Substitutions in a minibinder against a Ruminococcus amidase

The target is N-acetylmuramoyl-L-alanine amidase from Ruminococcus.

Target sequence: MIAMQIQNAYLTHNRPKTRRSRTTAIAVHWVANPNSTAMANRNYFNTTSRAVSSNYIIGLQGEILCCIPDEETSWCTNEANSYTVSVECCHPDWTGCFTGKTYTSLVELTAQLCQKYHLDPQNGGVIRHYDVTRKICPKWFVPASRGGSDTNDERHWKQFLHDVARQMQRGSTAISTPAAEPDSYRVRVTVDALRIRKGAGTSYAITGCIRDKGVYTIIKTCGNWGKLKSGAGWICLGYCRKL

Starting binder sequence: SADEEERRLSAEKRALERRMTALYRRAFAQRRPDPELERQIQATLYEMAAVDRRLISLDAIAPSR

Predicted complex (target, then binder):
Amino acid sequence: MIAMQIQNAYLTHNRPKTRRSRTTAIAVHWVANPNSTAMANRNYFNTTSRAVSSNYIIGLQGEILCCIPDEETSWCTNEANSYTVSVECCHPDWTGCFTGKTYTSLVELTAQLCQKYHLDPQNGGVIRHYDVTRKICPKWFVPASRGGSDTNDERHWKQFLHDVARQMQRGSTAISTPAAEPDSYRVRVTVDALRIRKGAGTSYAITGCIRDKGVYTIIKTCGNWGKLKSGAGWICLGYCRKL
Amino acid sequence: SADEEERRLSAEKRALERRMTALYRRAFAQRRPDPELERQIQATLYEMAAVDRRLISLDAIAPSR
């Protein structure tokens, strides 16, 4: 288990140094710049007369930069700047799907901030930029009917809020549980044919097709895509049932 | 055919990705936020989501032999 490490990389521009009088929510964002690094985004915030910044950035490898201390206002979430700590997340591509390491760090950091500020992630303590302005941000947690990559009933967003709440219970109770997630898992394909792609998304070339309702082992998951143990490629898990 | 439609949609997705890259570079070049540019970015994200849904639906259709 990797302990959460936060690197201070404080901004010299676009940091108002104004202490926030109240923190009532954590606001989650995507950087909207595929495959960019946390440090590149920190330097973007720091380079110009633009009035844009965030408290934290989480990189593709799960690294966490603190750009502005979380007690201070950042300029990330419009009118919610006065009551939120903002967290920006890097992502590999325009789907907005976070790497597993980015997602793990996001859950851990958000849980820690919710503990610090006594916030309930499942009752308004964690919000999207989308909740404030209807901006498609973060795209992975915005409903498909609204231009996002989430399901219309917000399965990704609800799972994230649940994961944060569960993480807070671990931190709160100090009862050690074994690292439980991990291993490969099996699925049954629920359609008569299912195309196989070179990677986790519709941007990747089709390299084959499963032509039965067979059982397959998934060794890596990225969003709604699973990597086959055989090495044949990635399949859409929306056409599978977990066993 | 589903193969022809997949190729057409994949080309459309790549074109939308190029449009996003261009819009993003323009947004980074701006000294301050530009509401019209933001509107174009949001509209393009909407189009990409629609194309993705169609491509995903085609993944459940067997390729031509």

All structures and effects on binding are computed predictions, not measurements.

The first candidate combines M20I and F28L in the binder's first helix, where M20 rests on target W94, and F28 lies against target Y44 and makes a backbone hydrogen bond to target R50. Predicted binding is improved, and this candidate becomes the parent. I20 stays on W94, L28 contacts Y44 through both side chain and backbone, and binder A27 replaces F28 and Q30 in bonding to R50. Isoleucine may fit the tryptophan ring better, but the two substitutions cannot be separated here.

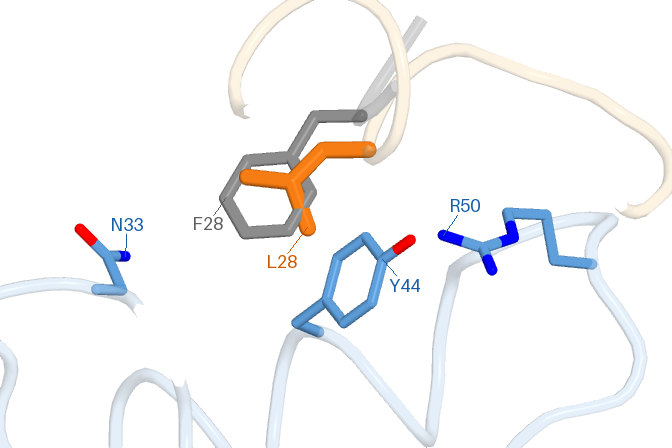
F28L, with the old side chain in gray, the new one in orange and target N33, Y44 and R50 in blue. These views use one predicted model apiece and draw its polar contacts as dashes; only those that persist from model to model count as bonds in the text.

D3H, near the start of the first helix, replaces an aspartate that forms a salt bridge with target R195. Predicted binding is unchanged, and the parent is kept. H3 finds no lasting partner, but binder E6 now pairs with R195, which may offset the loss.

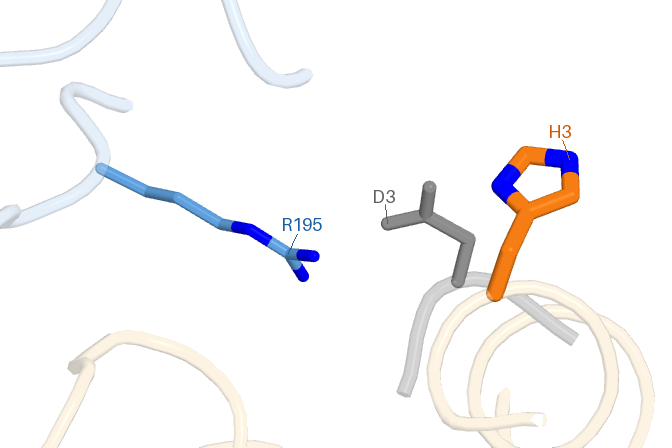
D3H beside target R195.

In the binder's C-terminal loop, I61F alters a residue whose backbone hydrogen-bonds to target R195. Predicted affinity stays about level, so I61 remains. F61 lies against target A193, R195 and C209 and bonds to the A193 backbone, while binder P63 shifts from C209 to target D192. The loop appears to trade one set of contacts for an equivalent one.

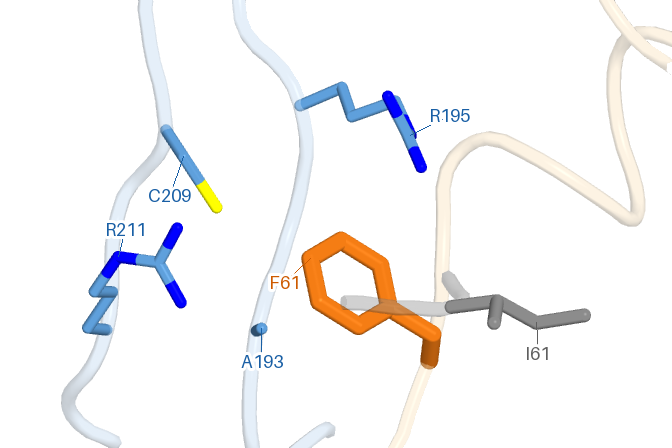
I61F with target A193, R195, C209 and R211.

L45E changes a second-helix leucine that sits against target W30, I136 and K139. Predicted affinity falls sharply, and the substitution is dropped. The candidate cannot be placed reliably on the target, so its contacts are unknown. A likely cause is the cost of burying a carboxylate on a largely nonpolar surface.

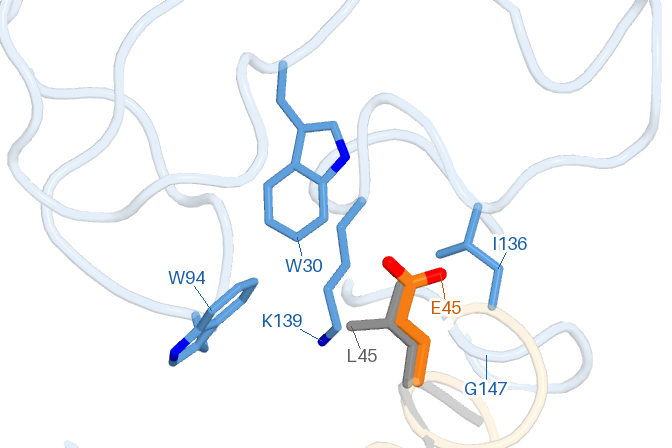
L45E laid onto the parent's pose, with target W30, W94, I136, K139 and G147.

A2Y puts an aromatic ring at the start of the first helix, where alanine only grazes target R195. The modelled interaction is about as strong as before, and the parent stands. Y2 makes no persistent contact, suggesting that this position lies outside the useful interface.

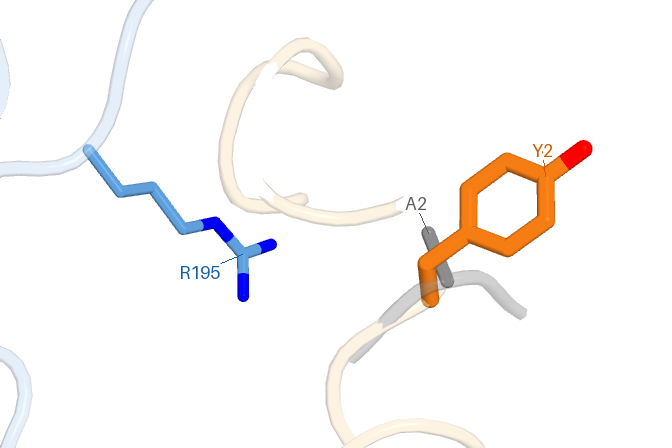
A2Y near target R195.

P63Q replaces the loop proline that rests on target R195 and C209. Predicted binding is essentially unchanged, and proline is retained. Q63 instead touches target D192 and hydrogen-bonds to it through its backbone. Binder I61 loses its bond to R195 as binder E6 gains a salt bridge there, so the changes plausibly cancel.

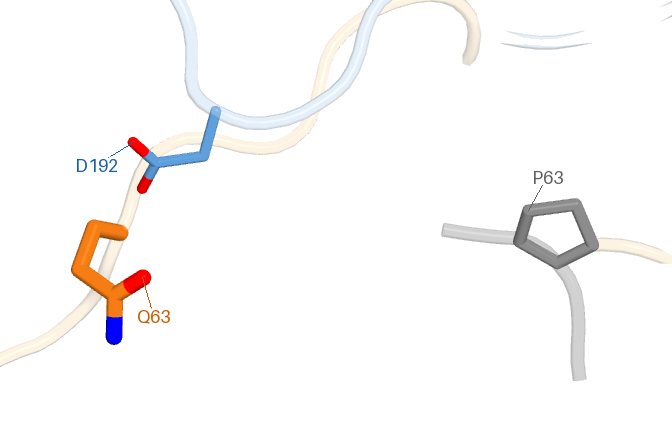
P63Q beside target D192, with the parent laid onto the new pose.

Near the end of the second helix, L58E changes a residue that hydrogen-bonds to target R195 through its backbone. There is no clear shift in predicted affinity, and the substitution is not adopted. E58 keeps that bond without adding a salt bridge, so the side chain probably matters little.

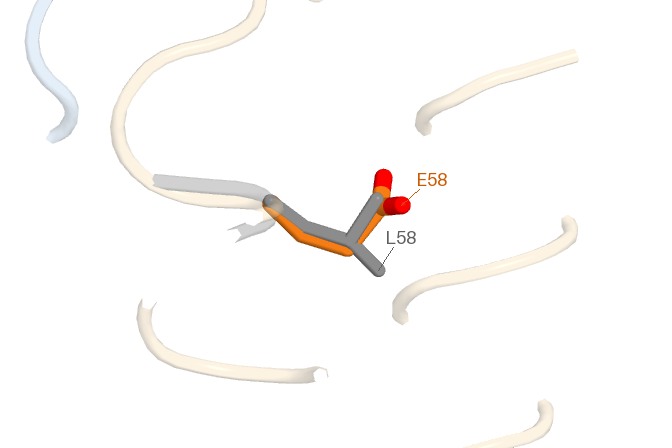
L58E, with no target residue close enough to be drawn.

E17D shortens a first-helix glutamate that touches target W94 and hydrogen-bonds to target S203. The modelled interaction holds steady, leaving the parent in place. D17 still reaches W94 but loses the S203 bond, and binder K13 loses its bonds to target T202 and S203. These polar contacts may contribute little, perhaps because water can replace them.

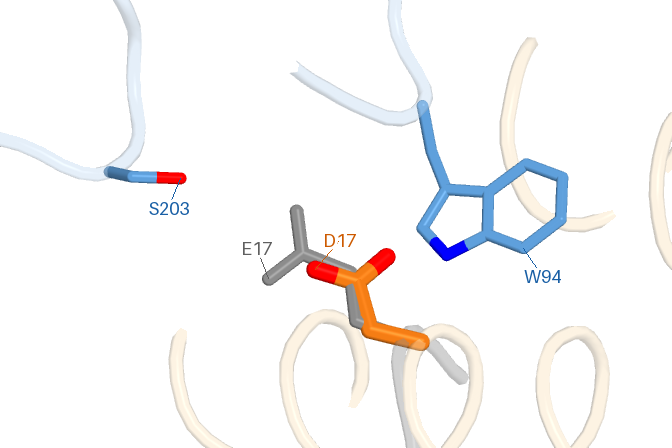
E17D with target W94 and S203.

The next candidate pairs M48V in the second helix with P63Y in the loop. In the parent, M48 lies on target W94, and P63 on target R195 and C209. Predicted binding is greatly reduced, and neither substitution is kept. V48 has no stable target contact, Y63 moves to target D192, and binder I61 exchanges its bond to R195 for backbone bonds with target D192 and A193. Valine may be too short to reach W94, and P63Q tolerates a similar move to D192, but neither substitution is tested alone.

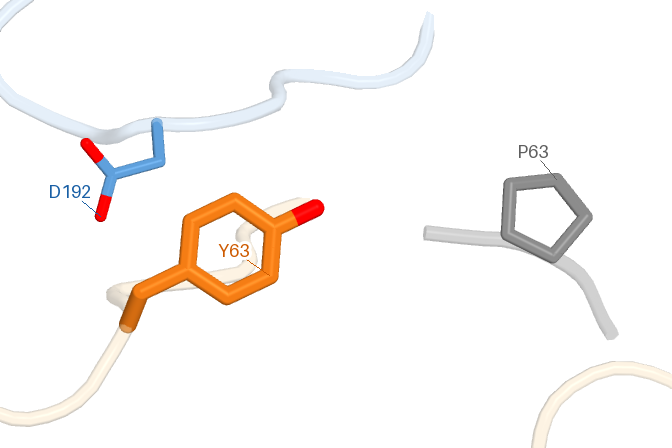
P63Y beside target D192, with the parent laid onto the new pose.

R53V, in the second helix, removes an arginine that touches target A144 and hydrogen-bonds to its backbone. Predicted affinity rises, making this candidate the new parent. V53 only brushes target A144 and T151, but binder Y46, A49 and I56 gain contacts with target I136, A144 and T151, respectively. The smaller, uncharged side chain may let the helix settle closer.

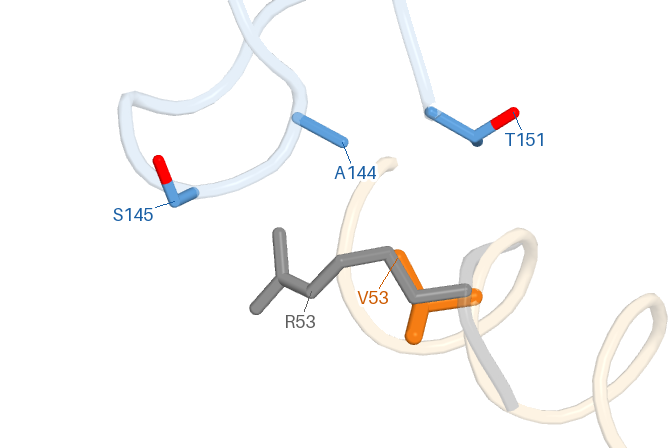
R53V with target A144, S145 and T151.

E17N and I56L are then introduced together, one in each helix. E17 touches target W94, while I56 sits among target T151, T202, W225 and Y239, with a backbone hydrogen bond to Y239. Predicted binding is unchanged, and the pair is set aside. N17 hardly reaches W94, and L56 swaps T202 for target C236. Binder D52 loses its bond to T202, and binder E6 leaves target I206 and takes over the salt bridge to target R195 from binder D3. Leucine probably preserves enough of the nonpolar fit at position 56.

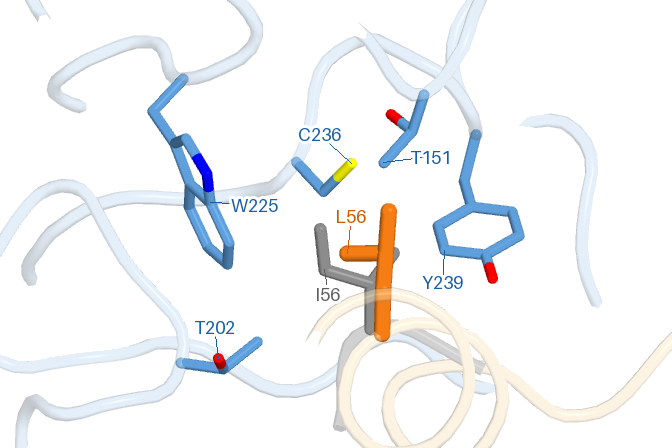
I56L among target T151, T202, W225, C236 and Y239.

L45Y enlarges the second-helix leucine, which in this parent contacts target I136 and K139. The modelled interaction gets weaker, so leucine stays. Y45 keeps both partners and also reaches target W30 and W94, but binder Q42 loses its hydrogen bond to the I136 backbone and binder I56 parts from target W225. The bulkier, more polar side chain may disturb the seating of the helix despite touching more of the target.

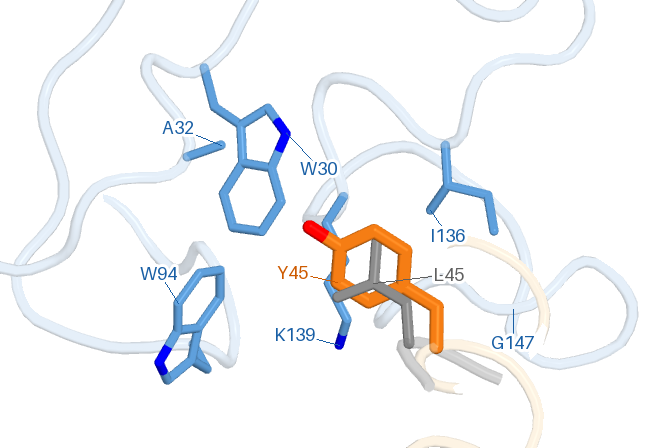
L45Y with target W30, A32, W94, I136, K139 and G147.

Another candidate carries Y24W in the first helix and A49K in the second. Y24 rests against target A32 and W94, and A49 against target A144 and G147. Predicted affinity falls steeply, and both are discarded. No reliable bound arrangement emerges to explain the result. Either larger side chain could crowd a close-fitting surface, and their effects cannot be told apart.

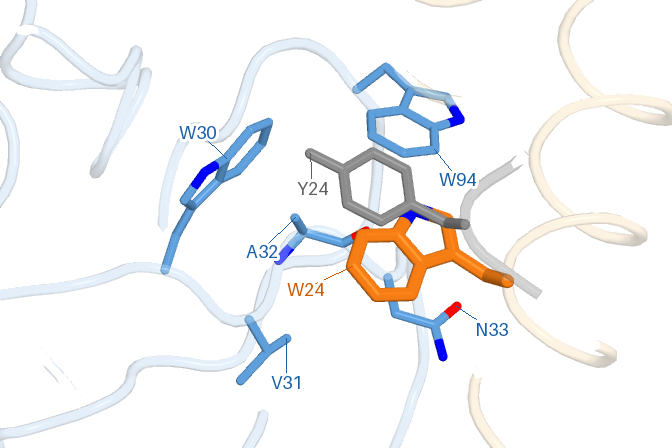
Y24W with target W30, V31, A32, N33 and W94.

L28F restores the starting residue in the first helix, replacing a leucine that touches target Y44 and bonds to it through its backbone. The modelled interaction gets stronger, and the candidate becomes the parent. F28 keeps these contacts and extends to target A32 and N33, although binder I56 loses touch with target W225. The broad ring probably covers this patch more fully, which suggests that the first candidate improves in spite of F28L.

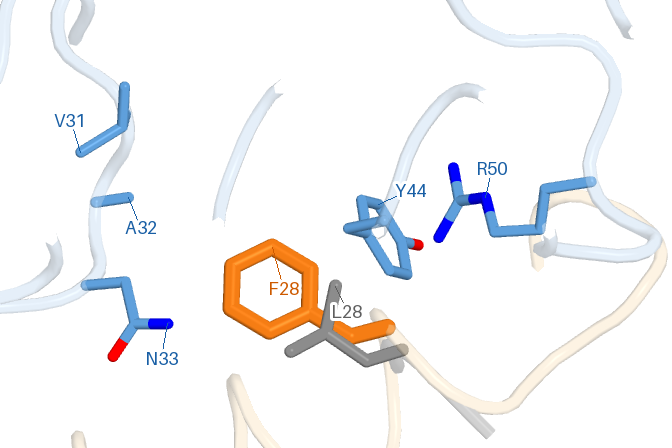
L28F with target V31, A32, N33, Y44 and R50.

Y46M replaces a second-helix tyrosine that lies across target I136, R146 and G147 and hydrogen-bonds to the R146 backbone. Predicted binding is about the same, and tyrosine is retained. M46 keeps the R146 and G147 contacts but loses I136 and the hydrogen bond, so covering this target loop may be sufficient.

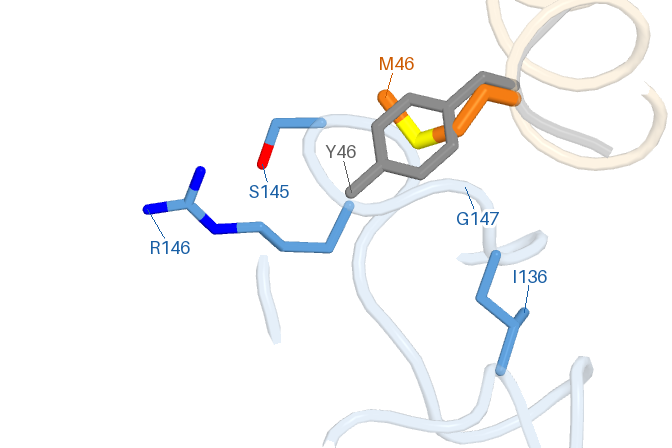
Y46M with target I136, S145, R146 and G147.

The best design overall is the L28F candidate, which differs from the start only by M20I and R53V. Its predicted binding is greatly improved over the start, and its interface is modelled with confidence.

Final binder sequence: SADEEERRLSAEKRALERRITALYRRAFAQRRPDPELERQIQATLYEMAAVDVRLISLDAIAPSR

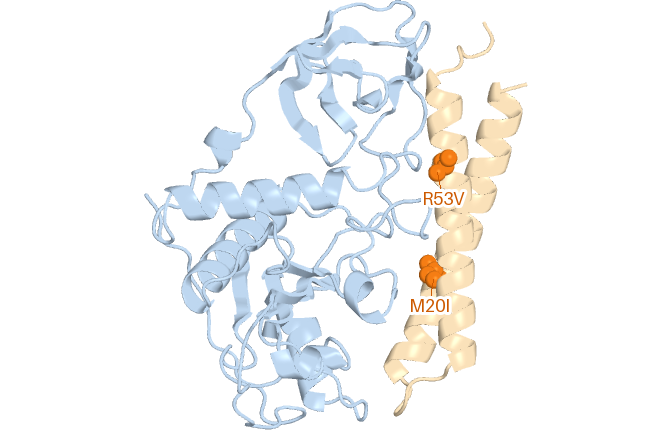
The final complex, with the target in pale blue, the binder in pale orange and the side chains changed by M20I and R53V as orange spheres.

The predictions favor a binder whose helices present well-sized, mostly nonpolar side chains to the target's loops. Binder I20, Y24 and M48 gather around target W94, and phenylalanine is preferred to leucine at binder position 28, beside target A32, N33 and Y44. On the second helix, leucine suits position 45 against target I136 and K139, A49 fits close to target A144 and G147, and valine is preferred to arginine at 53. An aliphatic residue at 56 meets target T151 and Y239. The acidic binder residues D3, E6 and D59 complement target R195 and R197, although D3 is replaceable.

The predictions disfavor glutamate or tyrosine at binder position 45, as well as the pairs M48V with P63Y and Y24W with A49K. Single substitutions tried near the binder's ends or at positions 17 and 46 make little difference. Predicted affinity for this target appears to depend more on a close, uncrowded fit of the helices than on any individual hydrogen bond lost in these candidates.